# Editing a minibinder against a cAMP-binding domain

The target is an Algoriphagus cAMP-binding domain, from CRP or a regulatory subunit of cAMP-dependent protein kinases.

Target: MEQDYTSLMIRDYDQLVKLPKEAYDLVIPNLILVNLKRGTVIKSQGQVDRVSRYLCEGFIGTYRFQDSEQKLFTIYKKTDTVFDETSFRSGLPSETVLKSISDVVFLEYSVDSESKLLQEHPSFTILAHKVAHRITERNSKVHSIAKLGLEKGYEILMKEFPGLEAHITNLDIGSFFGVSTRTAERWKHNLKGKGHD

Starting binder and first reference: DDADDAALIDRALDQLRANGADASVDDGGRLTIVQNGERLEVDARDVAAEIRRYLRDRFGITDPDAALEFLRENDFAPSLLRLIRRAVARQ

The two are predicted to dock like this:
């Protein structure tokens, strides 16, 4: 079971950079598999985010407080790297919350393990570069979907995040697209072919 | 605090057993886990400390009742084995 998720990550990363299979023997002992139910706070506001997370199953959201309300800022899916990158790199407290939108499975890798790996085995620097590029492209794409707004962005979001619709709340849809919860609720009710909740 | 650690260990053992491990703790606090041909022996107090540190550092959980609730609500068995291995390695 744990081996299946590690193999998933390795196969995905092999598409970015082909490394000898034994190279990952340096990584695997420092991975932690985490399996959480929907609605779990993964990282609180004010914590330093000392791990990156390879998302194997499910969806995670980044939330930011605005006027005493938690607002969904971005959404992660399978194969995404999930962390507050600024906090992870700087060691300063994060201003965001990570929370599971669905049941999730992810592989944690600490900042200390990453630093040691790259220092001792610089061949992993090419993989790290490719993953950083993927992170930048993912962030830009999700931001673009949010900026389209509910009417243009909803179907695109659900196509890009297969299965998300069954788990995400109307509150979170509203905050992601910048509309009220009631507007998001009304929009979902008006869509033909949508399953009943 | 010792009662909190005992409850945490009992919850962890339940999860390990549900995931197919043969797991027990003896009267002296020695935790034994057998799974997939691997045998681990470690002081239960060291395991409890690893779990508490992990929950605090990764999830911000410091309240003992919240820690028990977290383990009750989430399948943590794969992470528990890694934490136990860390505790064994530190012996």
């Amino acid at each position: 079971m744990e081996q299946d998720y590690t193999s998933l990550m390795i196969r995905d990363y092999d598409q970015l950079v082909k490394l000898p299979k034994e190279a990952y023997d340096l990584v695997i002992p420092n991975l932690i598999l985490v399996n959480l139910k929907r609605g779990t706070v993964i990282k609180s506001q004010g914590q330093v985010d000392r791990v990156s997370r390879y998302l194997c199953e499910g969806f995670i959201g980044t939330y930011r407080f605005q006027d005493s309300e938690q607002k969904l800022f971005t959404i992660y899916k399978k194969t995404d790297t999930v962390f507050d990158e600024t906090s992870f790199r700087s060691g300063l407290p994060s201003e965001t919350v990570l929370k599971s939108i669905s049941d999730v499975v992810f592989l944690e890798y600490s900042v200390d393990s990453e630093s040691k790996l790259l220092q001792e085995h610089p061949s992993f620097t090419i993989l790290a570069h490719k993953v950083a590029h993927r992170i930048t492209e993912r962030n830009s794409k999700v931001h673009s979907i949010a900026k389209l707004g509910l009417e243009k962005g909803y179907e695109i979001l659900m196509k890009e995040f297969p299965g998300l619709e069954a788990h995400i709340t109307n509150l979170d849809i509203g905050s992601f697209f910048g509309v009220s919860t009631r507007t998001a609720e009304r929009w979902k009710h008006n869509l033909k072919g949508k399953g009943h909740d | 605090d010792d009662a909190d650690d005992a409850a945490l260990i009992d919850r962890a053992l339940d999860q390990l057993r549900a995931n197919g491990a043969d797991a027990s703790v003896d009267d002296g606090g020695r935790l034994t886990i057998v799974q997939n041909g691997e045998r681990l022996e470690v002081d239960a107090r060291d395991v409890a400390a690893e779990i508490r540190r992990y929950l605090r550092d990764r999830f911000g959980i410091t309240d003992p009742d919240a820690a028990l609730e977290f383990l009750r609500e989430n399948d943590f068995a794969p992470s528990l084995l890694r934490l136990i291995r860390r505790a064994v390695a530190r012996q």

Every structure and outcome here is computed; nothing is measured.

## E to K at position 73, R to Q at position 82

Q: Binder E73 grazes target K37. In helix 4, binder R82 forms a salt bridge with target E2, hydrogen-bonds to L31's backbone and lies against L31 and I32. How does the variant fare?

A: It ranks far higher and becomes the reference. K73 still grazes K37. Q82 trades the salt bridge for a bond to target P29's backbone, and binder S79 gains a backbone-to-backbone bond with L33. A neutral amide may suit this exposed backbone, though neither edit is isolated.

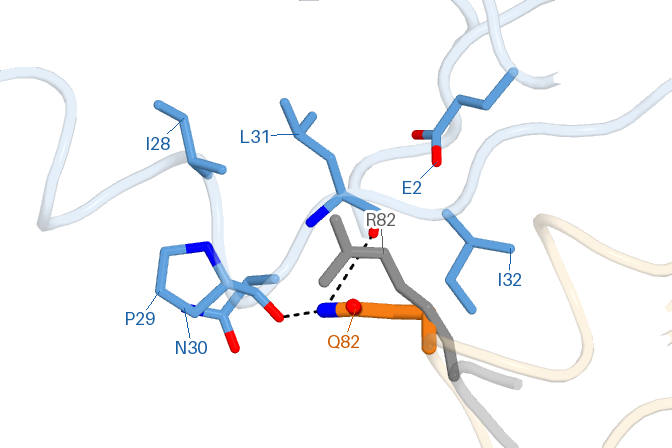
R to Q at position 82 near target E2, P29 and L31, with the old side chain gray, the new orange and the target blue. Here and below, any dashes link polar atoms that lie close in one sampled model; a bond that most other predictions lack is treated as absent in the text.

## D to G at position 75, S to A at position 79

Q: Binder D75's backbone bonds to target N35, and binder S79 to L33's backbone. What does trimming both do?

A: The ranking hardly moves, so the reference stays. Both replacements merely brush the target, suggesting these bonds are dispensable.

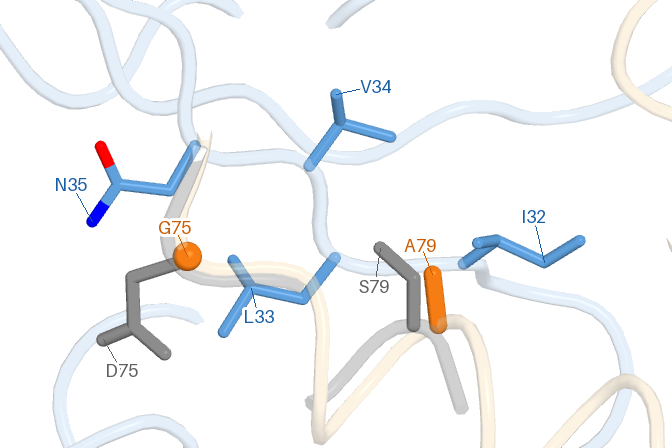
D to G at position 75 and S to A at position 79, near target L33 and N35.

## Y to W at position 54, N to D at position 74

Q: Binder Y54, in helix 2, contacts target I32 and hydrogen-bonds to E108. Binder loop residue N74 rests on L36 and bonds to K37's backbone. What follows?

A: The variant falls far behind in the prediction, with no reliable placement. Aspartate lacks asparagine's side-chain hydrogen-bond donor, a possible cause, but either edit could be responsible.

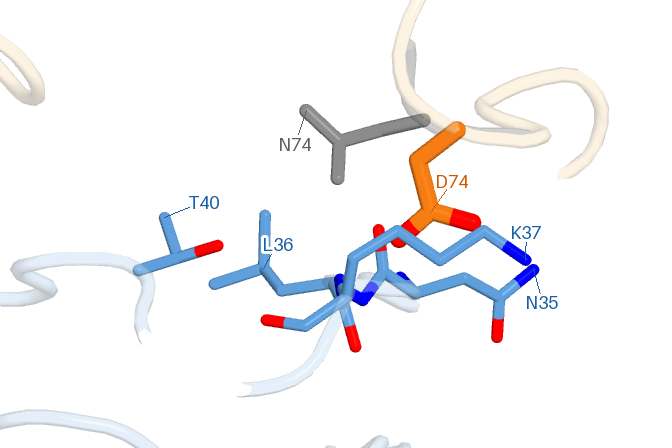
N to D at position 74, overlaid on the reference pose near target L36 and K37.

## D to S at position 75, Q to W at position 82

Q: Binder D75 bonds to target N35, while binder Q82 bonds to the P29 and L31 backbones and touches I32. How do the replacements compare?

A: They rank far lower. S75 contacts N35, but W82 loses the L31 bond, and binder S79 loses its backbone pairing with L33. The bulky ring may displace helix 4.

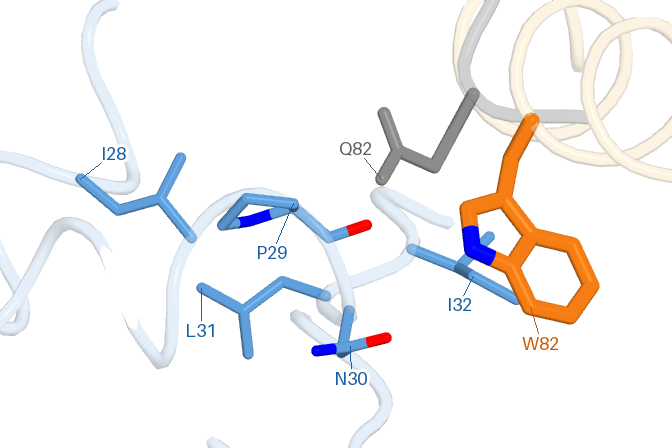
Q to W at position 82 near target P29, L31 and I32.

## Y to W at position 54, K to M at position 73

Q: Binder Y54 engages target I32 and E108; binder K73 skims K37. Where does this pair land?

A: About level, leaving the reference unchanged. M73 remains peripheral, and W54, also an aromatic donor, preserves tyrosine's contacts. This points to D74 as the likelier problem in the earlier W54 variant.

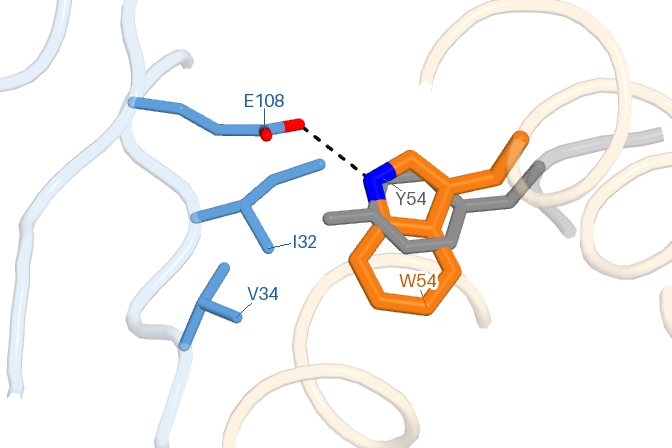
Y to W at position 54 near target I32, V34 and E108.

## I to V at position 33, P to D at position 78

Q: Binder I33, in strand 2, has no steady target contact. Binder P78, in helix 4, sits against target L33. What happens?

A: The variant comes out ahead in the prediction, and both edits enter the reference. V33 stays off the interface. D78 keeps the L33 contact but approaches the like charge of target E2, so the contacts do not explain the gain.

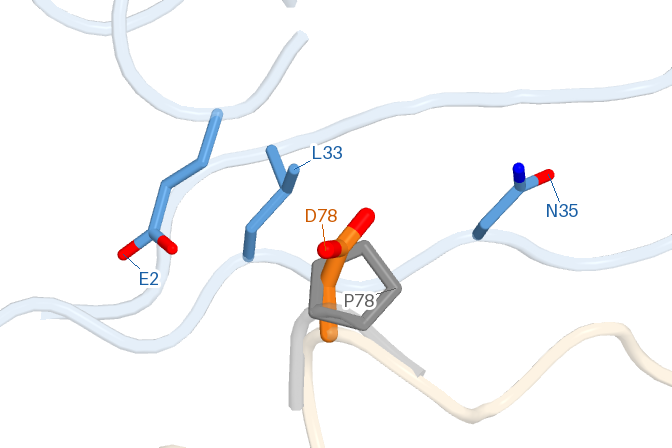
P to D at position 78 near target E2, L33 and N35.

## R to T at position 58, R to E at position 86

Q: Binder R58 lies on target V51 and forms a salt bridge with E108; binder R86 leans on I32. What does replacing both do?

A: The variant greatly underperforms in silico and has no dependable pose. Threonine cannot make the salt bridge, and a more negative binder may repel target E108.

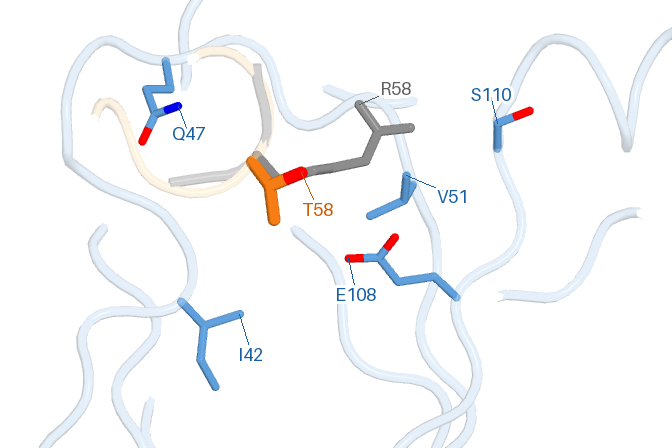
R to T at position 58, overlaid on the reference pose near target V51 and E108.

## Y to E at position 54, R to Q at position 58

Q: Binder Y54 and R58 both engage target E108. How do an acid and an amide compare?

A: They rank far lower, and the placement is uncertain. Putting a carboxylate beside E108 while removing its positive partner is probably costly.

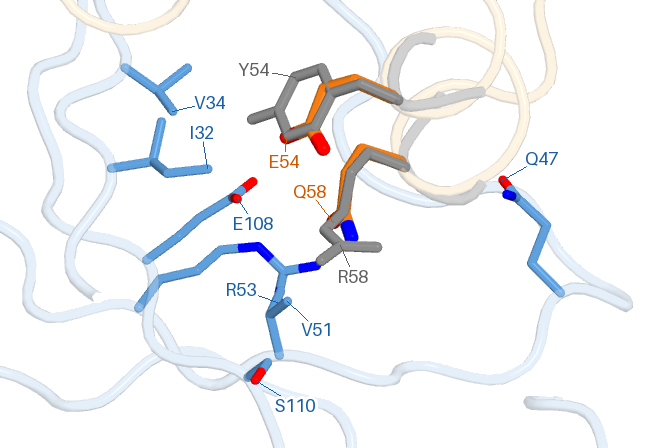
Y to E at position 54 and R to Q at position 58, overlaid on the reference pose near target I32, V51 and E108.

## D to R at position 75, Q to R at position 82

Q: Binder D75 now only grazes target N35, while binder Q82 bonds to the P29 and L31 backbones. What do arginines bring?

A: A large drop in rank, without a trustworthy pose. Added length or positive charge may interfere, but no contacts are available to tell.

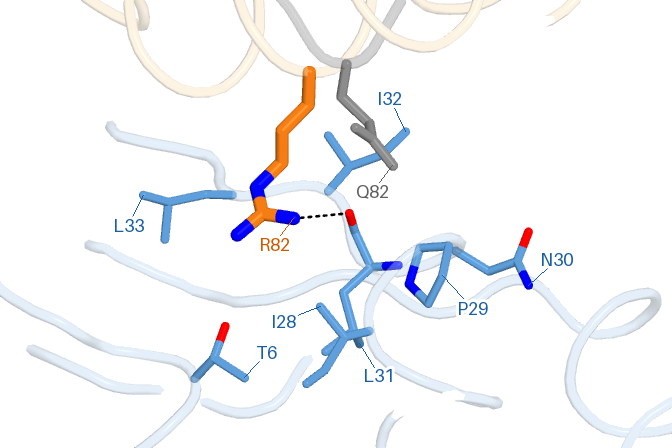
Q to R at position 82 near target P29, L31 and I32.

## K to Q at position 73, R to Y at position 86

Q: Binder K73 brushes the target's K37–T40 loop, and binder R86 rests on I32. Does the ranking shift?

A: Scarcely, and the reference stands. Q73's backbone bonds to K37 and Y86 covers I32, although binder Q82 loses its L31 bond. Position 86 seems not to require a positive charge.

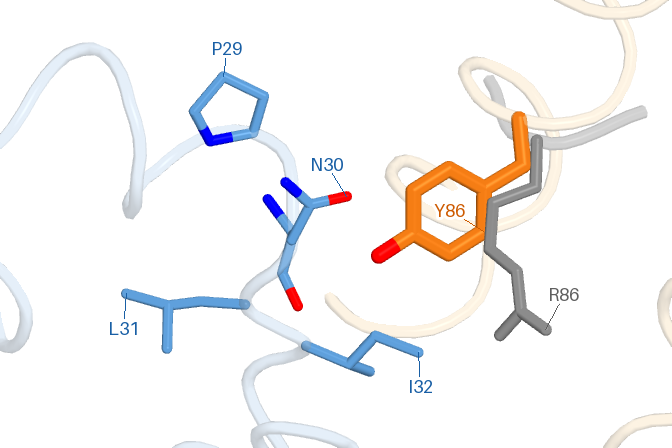
R to Y at position 86 near target N30 and I32.

## D to Y at position 78, Q to Y at position 82

Q: Binder D78 touches target L33 near E2, and binder Q82 bonds to the target backbone. How do rings fare here?

A: They come out far behind in the prediction. Y78 contacts target M1, E2 and L33, while Y82 bonds to E2 instead of P29 and L31. Binder Y54 and R86 leave I32. The new packing apparently cannot offset these losses.

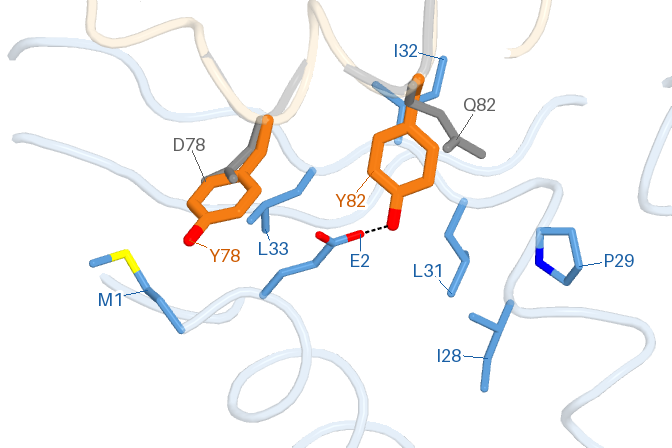
D to Y at position 78 and Q to Y at position 82, near target M1, E2 and L33.

## Q to L at position 15, Q to R at position 82

Q: Binder Q15, in helix 1, makes no steady contact; binder Q82 engages target P29, L31 and I32. What is the result?

A: The variant ranks far lower. Yet R82 keeps the backbone bonds and adds one to I28, so the contacts offer no explanation. With L15 off the interface, suspicion falls on arginine, though an effect on the fold remains possible.

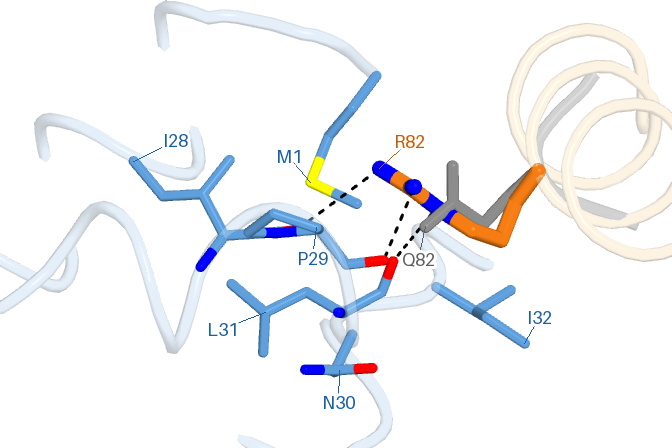
Q to R at position 82 near target I28, P29 and L31.

## Y to K at position 54, R to I at position 56

Q: In helix 2, binder Y54 meets target I32 and E108, and binder R56 skims Q47. How does this variant do?

A: It underperforms badly in silico, with no settled placement. Lysine could in principle pair with E108, so the missing ring may matter, although I56 could contribute.

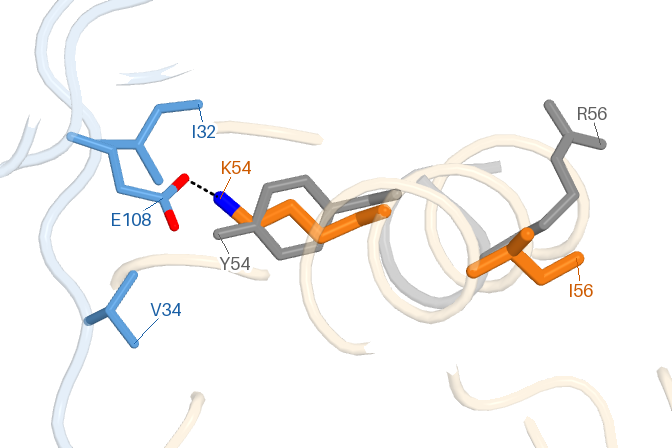
Y to K at position 54 and R to I at position 56, overlaid on the reference pose near target I32 and E108.

## G to V at position 60, K to M at position 73

Q: Binder loop residue G60 grazes target Q47, and binder K73 the K37–T40 loop. What do hydrophobic replacements do?

A: They put the variant far behind in the prediction. V60 rests on Q47, but binder Y54 leaves I32. M73, still grazing K37, appears tolerated earlier, so the binder's loop may need glycine's flexibility.

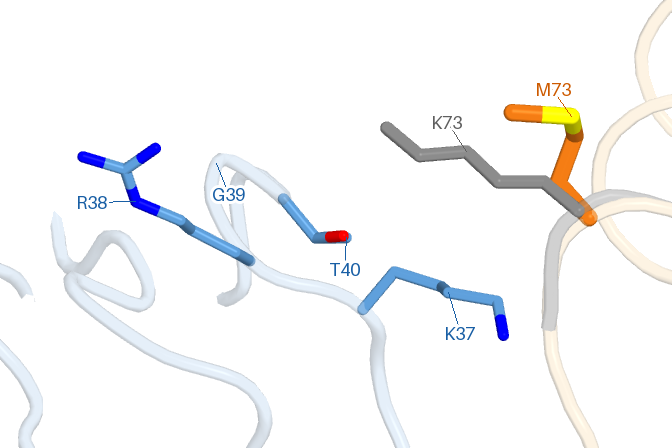
K to M at position 73 near target K37–T40.

## Q to H at position 82, L to Y at position 83

Q: Binder Q82 bonds to target P29 and L31; its neighbour L83 lightly touches I32. Where does the variant rank?

A: Far lower. H82 contacts I32 without the backbone bonds, Y83 adds no packing, and binder Y54 loses I32 and E108. The rings may disturb how both helices sit.

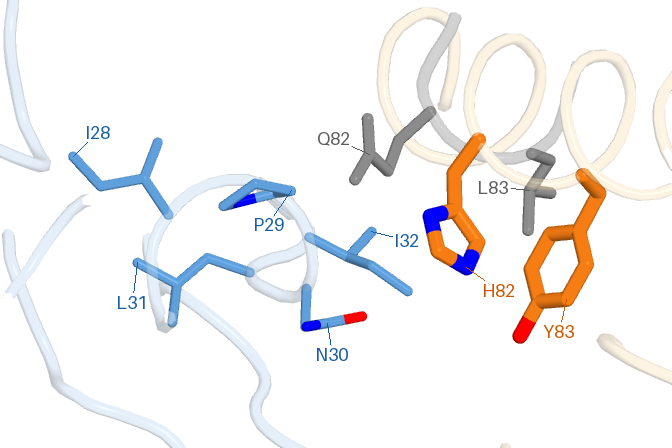
Q to H at position 82 and L to Y at position 83, near target P29, L31 and I32.

## F to M at position 76, A to V at position 87

Q: Binder loop residue F76 brushes target V34 and L36; A87, in helix 4, has no steady contact. What changes?

A: The variant outperforms the reference in silico and replaces it. M76 only skims N35 and L36, and V87 stays off the interface. Binder F70 gains contact with T40, and R86 bonds to target N30's backbone, perhaps through repacking within the binder.

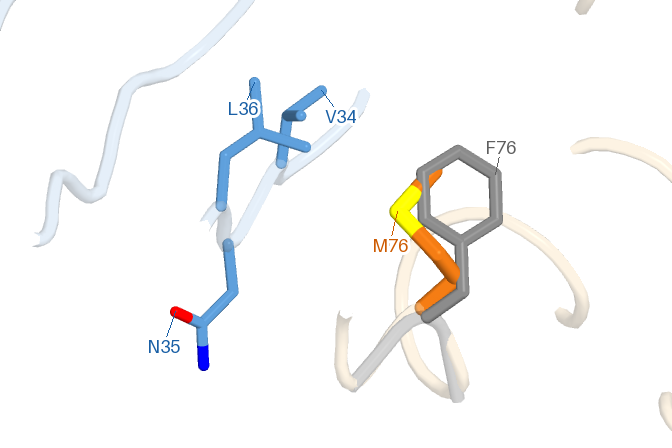
F to M at position 76 near target V34, N35 and L36.

## The final design and what the target wants

The best design, ranked far above the start: DDADDAALIDRALDQLRANGADASVDDGGRLTVVQNGERLEVDARDVAAEIRRYLRDRFGITDPDAALEFLRKNDMADSLLQLIRRVVARQ

It carries V33, K73, M76, D78, Q82 and V87.

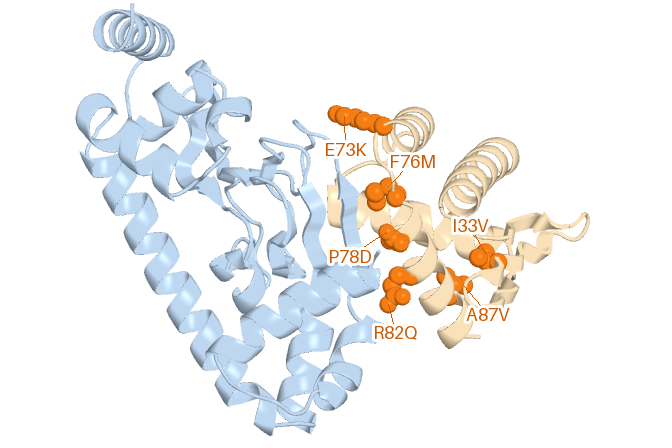
The final complex, with the target pale blue, the binder pale orange and side chains that differ from the start as orange spheres.

The predictions favor a binder that follows the target's exposed backbone from P29 to K37. They prefer neutral amides: binder Q82 against P29 and L31, and probably N74 against K37. Beside target E108 they favor an aromatic hydrogen-bond donor, Y or W, at binder position 54 and arginine at 58. Binder F59 and F70 cover target L36, I42 and T40, though neither is tested. Positions 73, 75, 79 and 86 tolerate some change.

The predictions disfavor rings or arginine at binder position 82, acids at 54 or 74, loss of R58, and valine in place of G60. Because every edit comes paired with another, these preferences remain inferences.